Student: What surface does this 64-residue minibinder cover on its target, a creatininase family protein from Amycolatopsis alkalitolerans?

The target sequence is: MLALSFAEVAERLGERDQDTVLVALGSTEKHGAHIPLGTDSYVTMEVVKRAAKAADVLYSPLVPFGYSPHHMGRHLEGAGTITLRAETYRRVMSDIAHSLIFHGFKRIIFVSHHGSNTKPICSGAPSGGACCISRCSWRSSA

The starting binder is: SDEFKKELKEQAKYYEKKIEKVKDKDPDLAQFLKIILLAIKIIYKMVDEFGDIEFSLFFYYFNN

Structure prediction before any mutation:
Amino acid sequence: MLALSFAEVAERLGERDQDTVLVALGSTEKHGAHIPLGTDSYVTMEVVKRAAKAADVLYSPLVPFGYSPHHMGRHLEGAGTITLRAETYRRVMSDIAHSLIFHGFKRIIFVSHHGSNTKPICSGAPSGGACCISRCSWRSSA
Amino acid sequence: SDEFKKELKEQAKYYEKKIEKVKDKDPDLAQFLKIILLAIKIIYKMVDEFGDIEFSLFFYYFNN
């Protein structure tokens, strides 16, 4: 999506099957001492790129910050970890979704690494679960 | 992990069955679910490439 102009996105949205977008939900969080903070973000982007290419649908820029409270640790134990509060993270996702919906994306697939991000979005949902935004009609596929 | 790959196979079967149930009644939903299924299959293959990775999909489908 970042390589496209607004006019190119609008043209894709004019096609029936092109109102779908994949959203890459990453994180910046501590792992082992020789594992980069962005490891989950790199893998998430690769999943999104491969899926978007195979399905001929658009994908969003990476969302590089998530809900990573358990990775903070004590001072310097999680150095470089960036966490959003759970309510803040839900609001960020809601704003992303509402922006996309406003311009005509009717089908949004959030792709997240499995981790702490899951709980603030959909409590208790299985892998591949569905969430509803309170302002939108939704067919749950649970 | 092998547990995650088993879960992905179970999820793939679930969506295959759901697609068959809705394809004649709601072809737009069926098309969307095919994209979900495709993502699951890609993640399955990537577990071998990236090793110990796990993913969740969250999706919205709007019927305006």
């Amino acid at each position: 999506m970042l390589a496209l102009s607004f006019a190119e996105v609008a043209e894709r949205l004019g096609e029936r099957d092109q109102d779908t977008v994949l959203v890459a939900l990453g994180s910046t969080e501590k792992h082992g001492a020789h594992i980069p903070l962005g490891t989950d973000s790199y893998v998430t982007m690769e999943v999104v790129k491969r899926a978007a290419k195979a399905a001929d649908v658009l994908y969003s820029p990476l969302v590089p910050f998530g809900y990573s409270p358990h990775h903070m640790g004590r001072h310097l134990e999680g150095a470089g970890t960036i966490t959003l509060r759970a309510e803040t993270y839900r609001r960020v996702m809601s704003d992303i979704a509402h922006s996309l919906i406003f311009h005509g994306f009717k089908r949004i697939i959030f792709v997240s690494h499995h981790g702490s991000n899951t709980k603030p979005i959909c409590s208790g949902a299985p892998s591949g679960g569905a969430c509803c935004i309170s302002r939108c009609s939704w067919r749950s596929s649970a | 992990s092998d547990e995650f790959k088993k879960e992905l196979k179970e999820q793939a079967k679930y969506y295959e069955k759901k697609i068959e149930k809705v394809k004649d009644k709601d072809p737009d939903l069926a098309q969307f679910l095919k994209i979900i299924l495709l993502a699951i299959k890609i993640i399955y293959k990537m577990v071998d490439e990236f090793g110990d990775i796990e993913f969740s999909l969250f999706f919205y489908y709007f019927n305006n």

Tutor: It covers a largely hydrophobic patch where a target helix lies beside a strand. The binder's second helix rests against target V47, A51, A55 and I109, while its strand pairs with the target backbone at I108, F110 and S112. All structures and outcomes here are computed, with no experimental measurement behind them.

Student: The starting binder is the current lead, then. What does D to E at position 28, in its second helix, do?

Tutor: Predicted binding is about the same, so the edit is not kept. D28 only grazes target R107, whereas the longer glutamate forms a salt bridge with it, to no evident benefit.

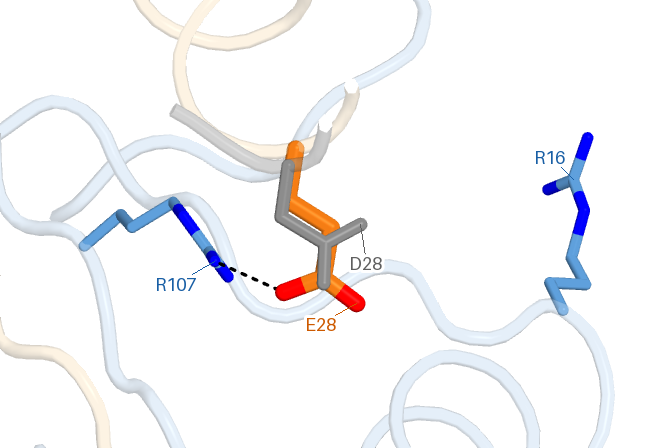
D to E at position 28 near target R16 and R107, with the old side chain gray, the new one orange and target residues blue. In every panel, a dashed line is a polar contact in that particular model; some don't hold up in repeat predictions, and the text doesn't count them.

Student: What about Y to W at position 15, in the first helix, with F to V at position 59, in the strand?

Tutor: The predicted effect is negative. Y15 has no consistent target contact, while F59 lies against target I109. This design cannot be placed reliably on the target. Valine may be too small to replace the ring, but either edit could be responsible.

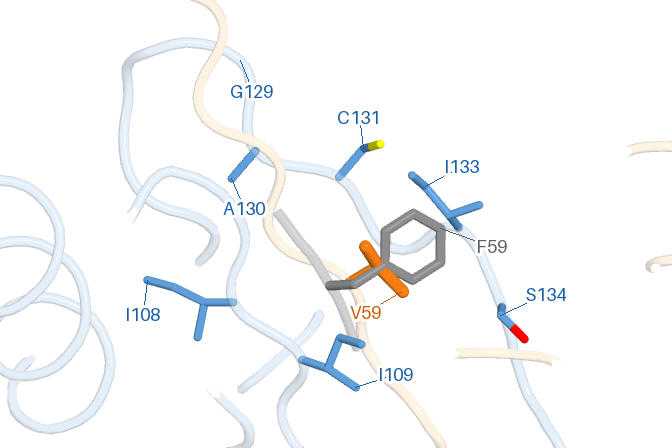
F to V at position 59, with target I108, I109 and I133.

Student: And F to Y at position 55, in the loop before the strand?

Tutor: Expected affinity hardly changes, and the current lead stays. F55 nestles among target V43, T44, V47 and V111 through H113; tyrosine meets T39 and V43 instead. The binder shifts, gaining polar contacts with target R107 and H114 while its F32 and I35 lose some packing. These changes may cancel.

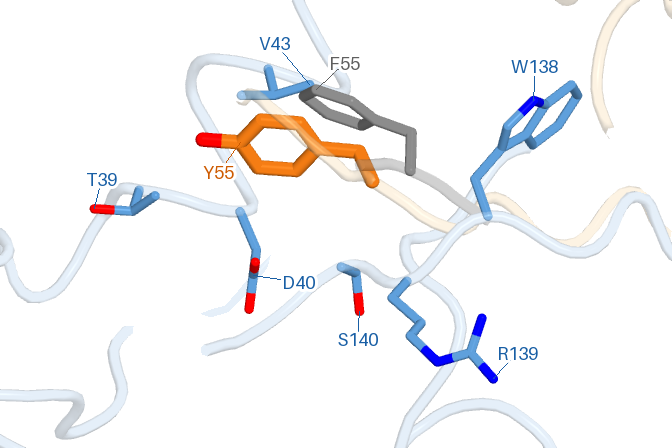
F to Y at position 55 near target T39, D40 and V43, with the old binder laid onto the new pose.

Student: How do F to W at position 32 and I to E at position 35 fare in the second helix?

Tutor: Together they are expected to reduce affinity. F32 covers target R107 and I109, and I35 sits against target T20, A55 and I109. No dependable pose emerges afterward. Burying a charge is a plausible cost, though the larger ring could also interfere.

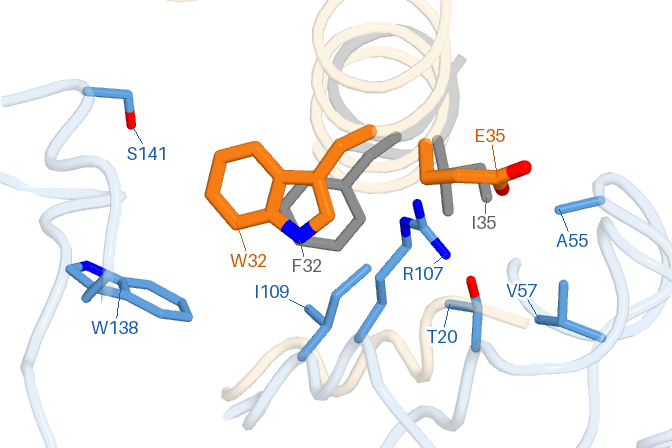
F to W at position 32 and I to E at position 35, with target T20, A55, R107 and I109.

Student: Farther along that helix, what of I to T at position 42 with F to Y at position 50?

Tutor: The predicted effect is neutral, and neither is adopted. T42 keeps isoleucine's contacts with target R50 and A51, and Y50 still meets target V43. Some packing disappears elsewhere, but these sites seem to tolerate hydroxyl groups.

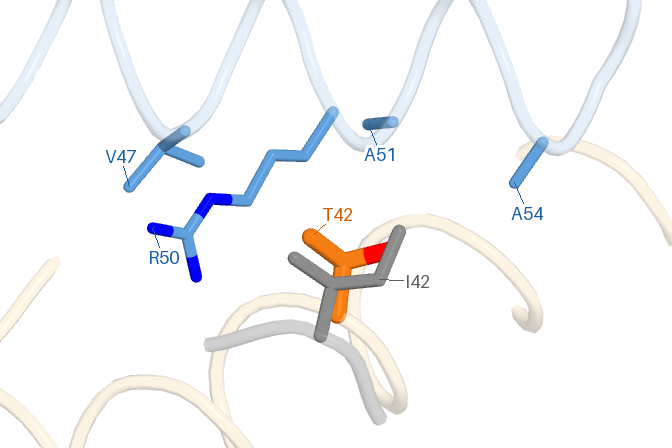
I to T at position 42, with target V47, R50 and A51.

Student: What about I to T at position 35 and M to Q at position 46, in the same helix?

Tutor: Predicted binding is weaker. I35 occupies the patch by target A55 and I109, and M46 lies across target E46, V47 and R50. The new contacts are uncertain. Both edits add polarity, which may suit this face poorly.

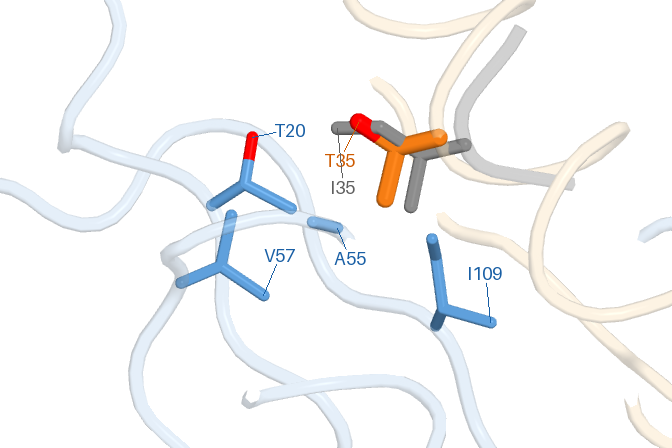
I to T at position 35, with target T20, A55 and I109.

Student: Suppose D to E at position 28 comes with F to L at position 59?

Tutor: That design is inferior by the score, and its placement is unresolved. Since the glutamate alone is neutral, suspicion falls on leucine, which may cover target I109 less well than the flat F59 ring.

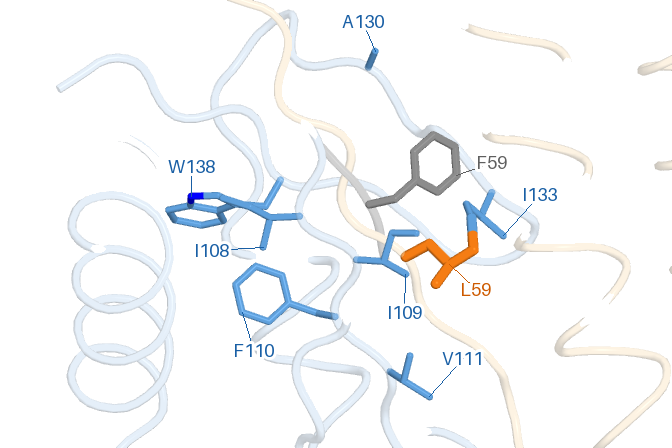
F to L at position 59, with target I109, V111 and I133.

Student: What does M to V at position 46 do alone?

Tutor: It is expected to enhance affinity, and this design becomes the current lead. Valine keeps contact with target V47 and R50 but leaves target E46. The binder shifts, bringing its I42 against target V47, though its F55 and Y60 lose some packing. A compact nonpolar side chain may let the helix settle better.

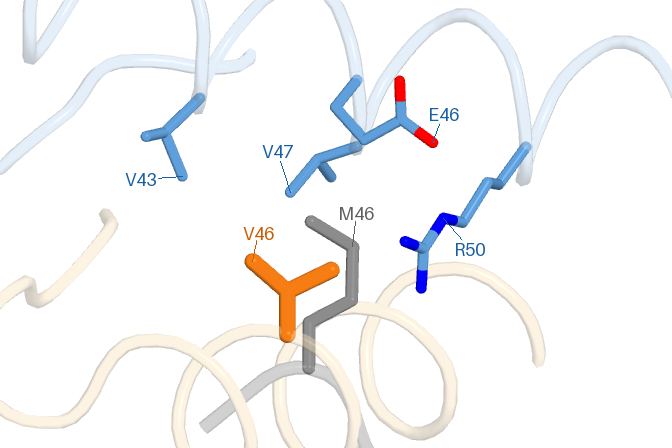
M to V at position 46, with target V43, E46, V47 and R50.

Student: With V46 in place, how does S to N at position 56, in the strand, fare?

Tutor: The predicted effect is negative. Asparagine retains serine's backbone hydrogen bond with target S112 and adds bonds to target H114 and T118, while binder E54 loses one to H114. The exchange may be unfavorable, but the contacts do not clearly explain the result.

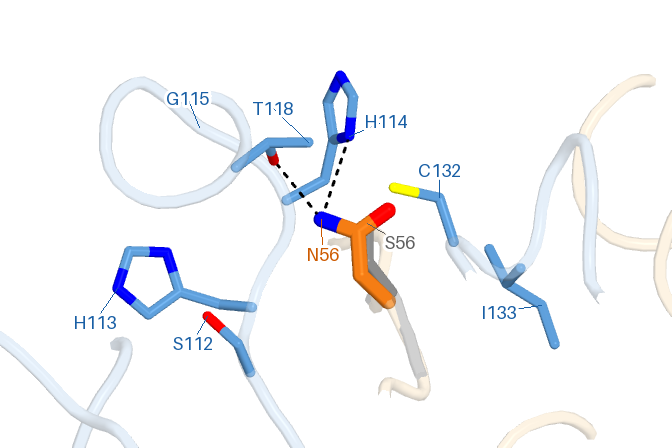
S to N at position 56, with target S112, H114 and T118.

Student: And next door, L to F at position 57?

Tutor: Predicted binding is much weaker. L57 rests on target V111, and with phenylalanine there is no trustworthy pose. The rigid ring may be too bulky beside the paired strands.

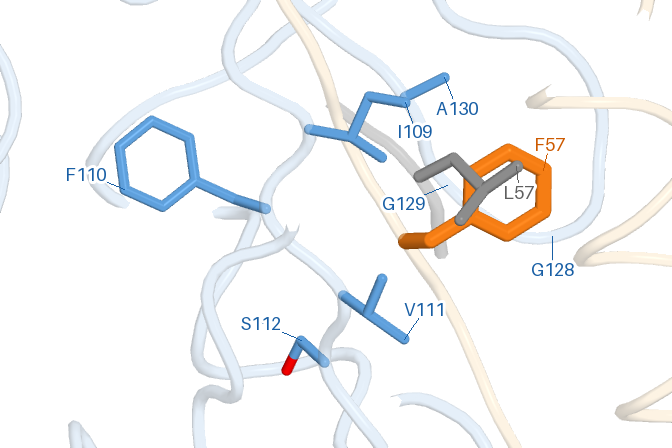
L to F at position 57, with target I109, F110 and V111.

Student: What about the strand edits F to Y at position 58 and F to L at position 59?

Tutor: They are expected to reduce affinity sharply. In the current lead, F58 touches target F110, T118 and C132, and F59 touches target I109 and I133. The new arrangement is unclear. Losing the F59 ring is again a suspect, though this pair cannot separate the edits.

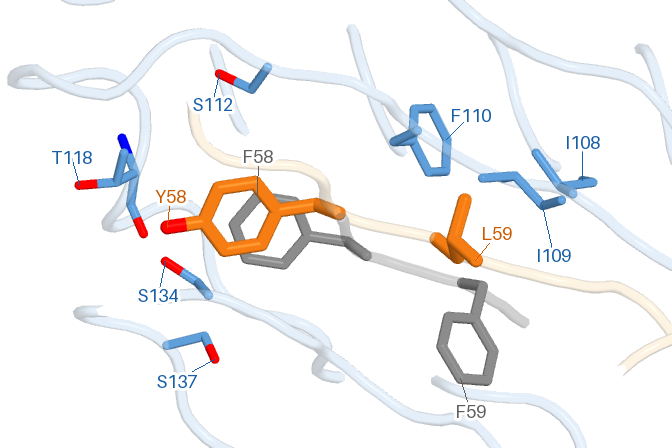
F to Y at position 58 and F to L at position 59, with target I109, F110 and T118.

Student: Back in the second helix, what does I to G at position 35 do?

Tutor: Its predicted effect is strongly negative. Glycine removes the side chain that covers target T20, A55 and I109, and the binder has no convincing placement. Lost hydrophobic packing and a more flexible helix could both contribute.

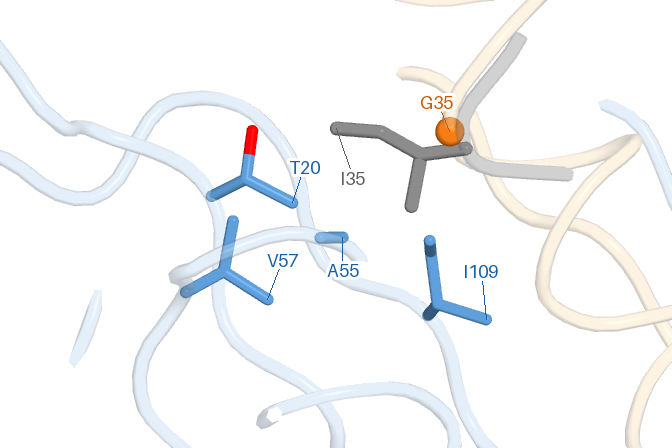
I to G at position 35, with target T20, A55, V57 and I109.

Student: How about E to H at position 54, F to Y at position 58 and F to Q at position 62, in and around the strand?

Tutor: Predicted binding is stronger, so all three join the current lead. H54 only brushes the target, giving up glutamate's hydrogen bonds with target H114 and salt bridge with R135. Y58 keeps the backbone bond to target F110, adds a hydrogen bond to T118, and trades contact with C132 for I121, C122 and C131. Q62 preserves phenylalanine's contacts with target K106 and adds a hydrogen bond involving backbone with R107. The new polar bonds may help, but no single edit can take the credit.

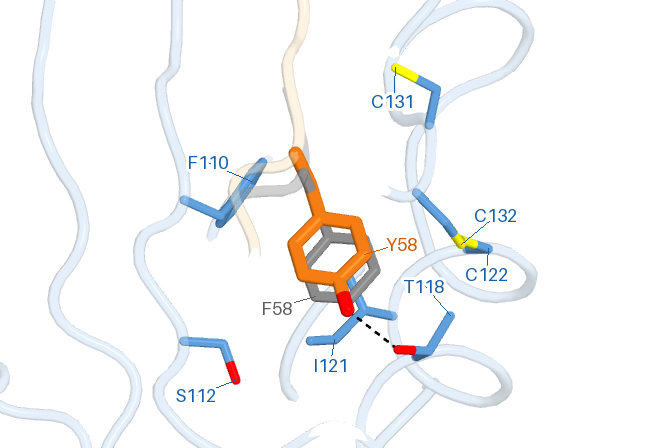
F to Y at position 58, with target F110, T118, I121, C122 and C131.

Student: What follows from I to V at position 53, in the loop, with S to P at position 56 and Y to F at position 60?

Tutor: This design is far inferior by the score. In the current lead, I53 meets target D40, V43 and H113, S56 pairs with target S112, and Y60 lies against target I101, K106, I108 and P126. Their replacements cannot be positioned with confidence. Proline lacks a backbone amide hydrogen and could break the strand pairing, although the other edits may matter too.

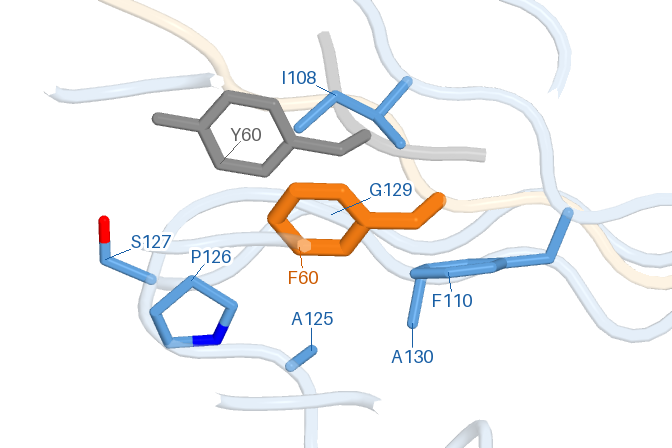
Y to F at position 60, with target I108, F110 and P126.

Student: And I to R at position 35 with Y to L at position 58?

Tutor: Predicted binding is far weaker, with no reliable pose. Arginine brings a long, charged side chain to the site by target A55 and I109, while leucine removes the ring against target F110 and the hydrogen bond to T118. Either could be costly.

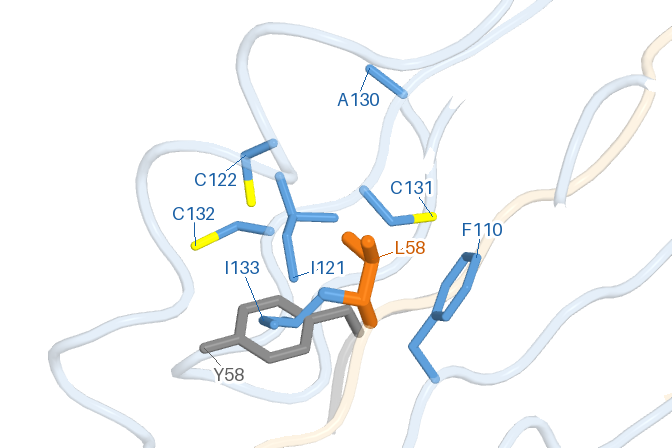
Y to L at position 58, with target F110, I121 and C122.

Student: What about F to Y at position 50 with L to I at position 57?

Tutor: The predicted effect is positive, making this the current lead. Y50 gives up phenylalanine's contact with target V43, and I57 leaves target V111, only skimming I109, F110, W138 and R139. Binder Y61 regains a hydrogen bond to target R107, while binder I53, F55 and Y58 lose some packing. These contacts do not readily explain the gain. Isoleucine's preference for strands may help, but that edit is never tested alone.

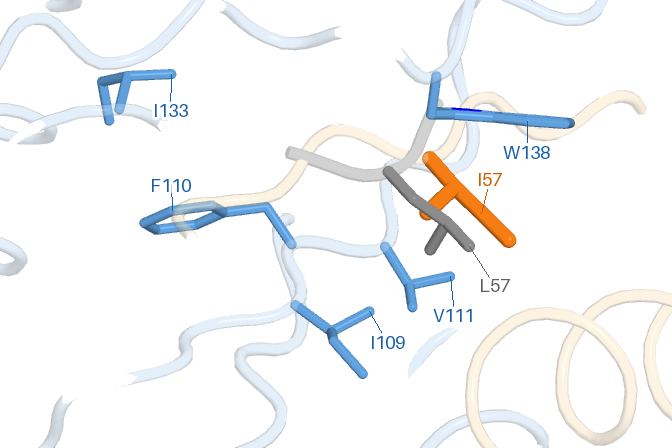
L to I at position 57, with target I109, F110, V111 and W138.

Student: Which design is best overall?

Tutor: That one, carrying V46, Y50, H54, I57, Y58 and Q62. Its predicted binding is much stronger than the starting binder's, and its interface is modelled with confidence.

Its sequence is: SDEFKKELKEQAKYYEKKIEKVKDKDPDLAQFLKIILLAIKIIYKVVDEYGDIHFSIYFYYQNN

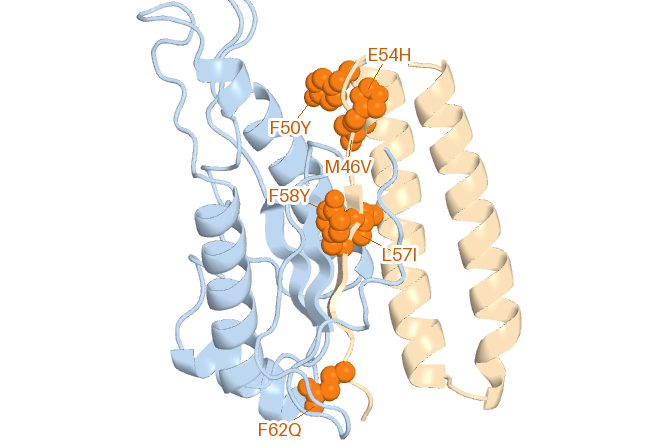
The whole final complex, with the target pale blue, the binder pale orange and side chains that differ from the start as orange spheres.

Student: So what does this target want from a binder?

Tutor: The predictions favor a hydrophobic helix face beside a pairing strand. On the helix, binder F32, I35 and I36 cover target I109, while binder I42, I43 and a compact V46 gather around target V47, and E49 forms a salt bridge with target R50. In the loop, nonpolar I53 and F55 cover target V43 and V47.

Binder positions 56, 58, 60 and 62 bond to the target backbone at S112, F110, I108 and K106. Here the predictions favor serine at 56, an aliphatic side chain at 57 and aromatic rings at 58 through 60, with room for glutamine at 62. They argue against glycine at 35, asparagine at 56 and phenylalanine at 57. Less directly, from combined edits, they also disfavor polar or charged residues at 35, proline at 56 and smaller aliphatic replacements for F59.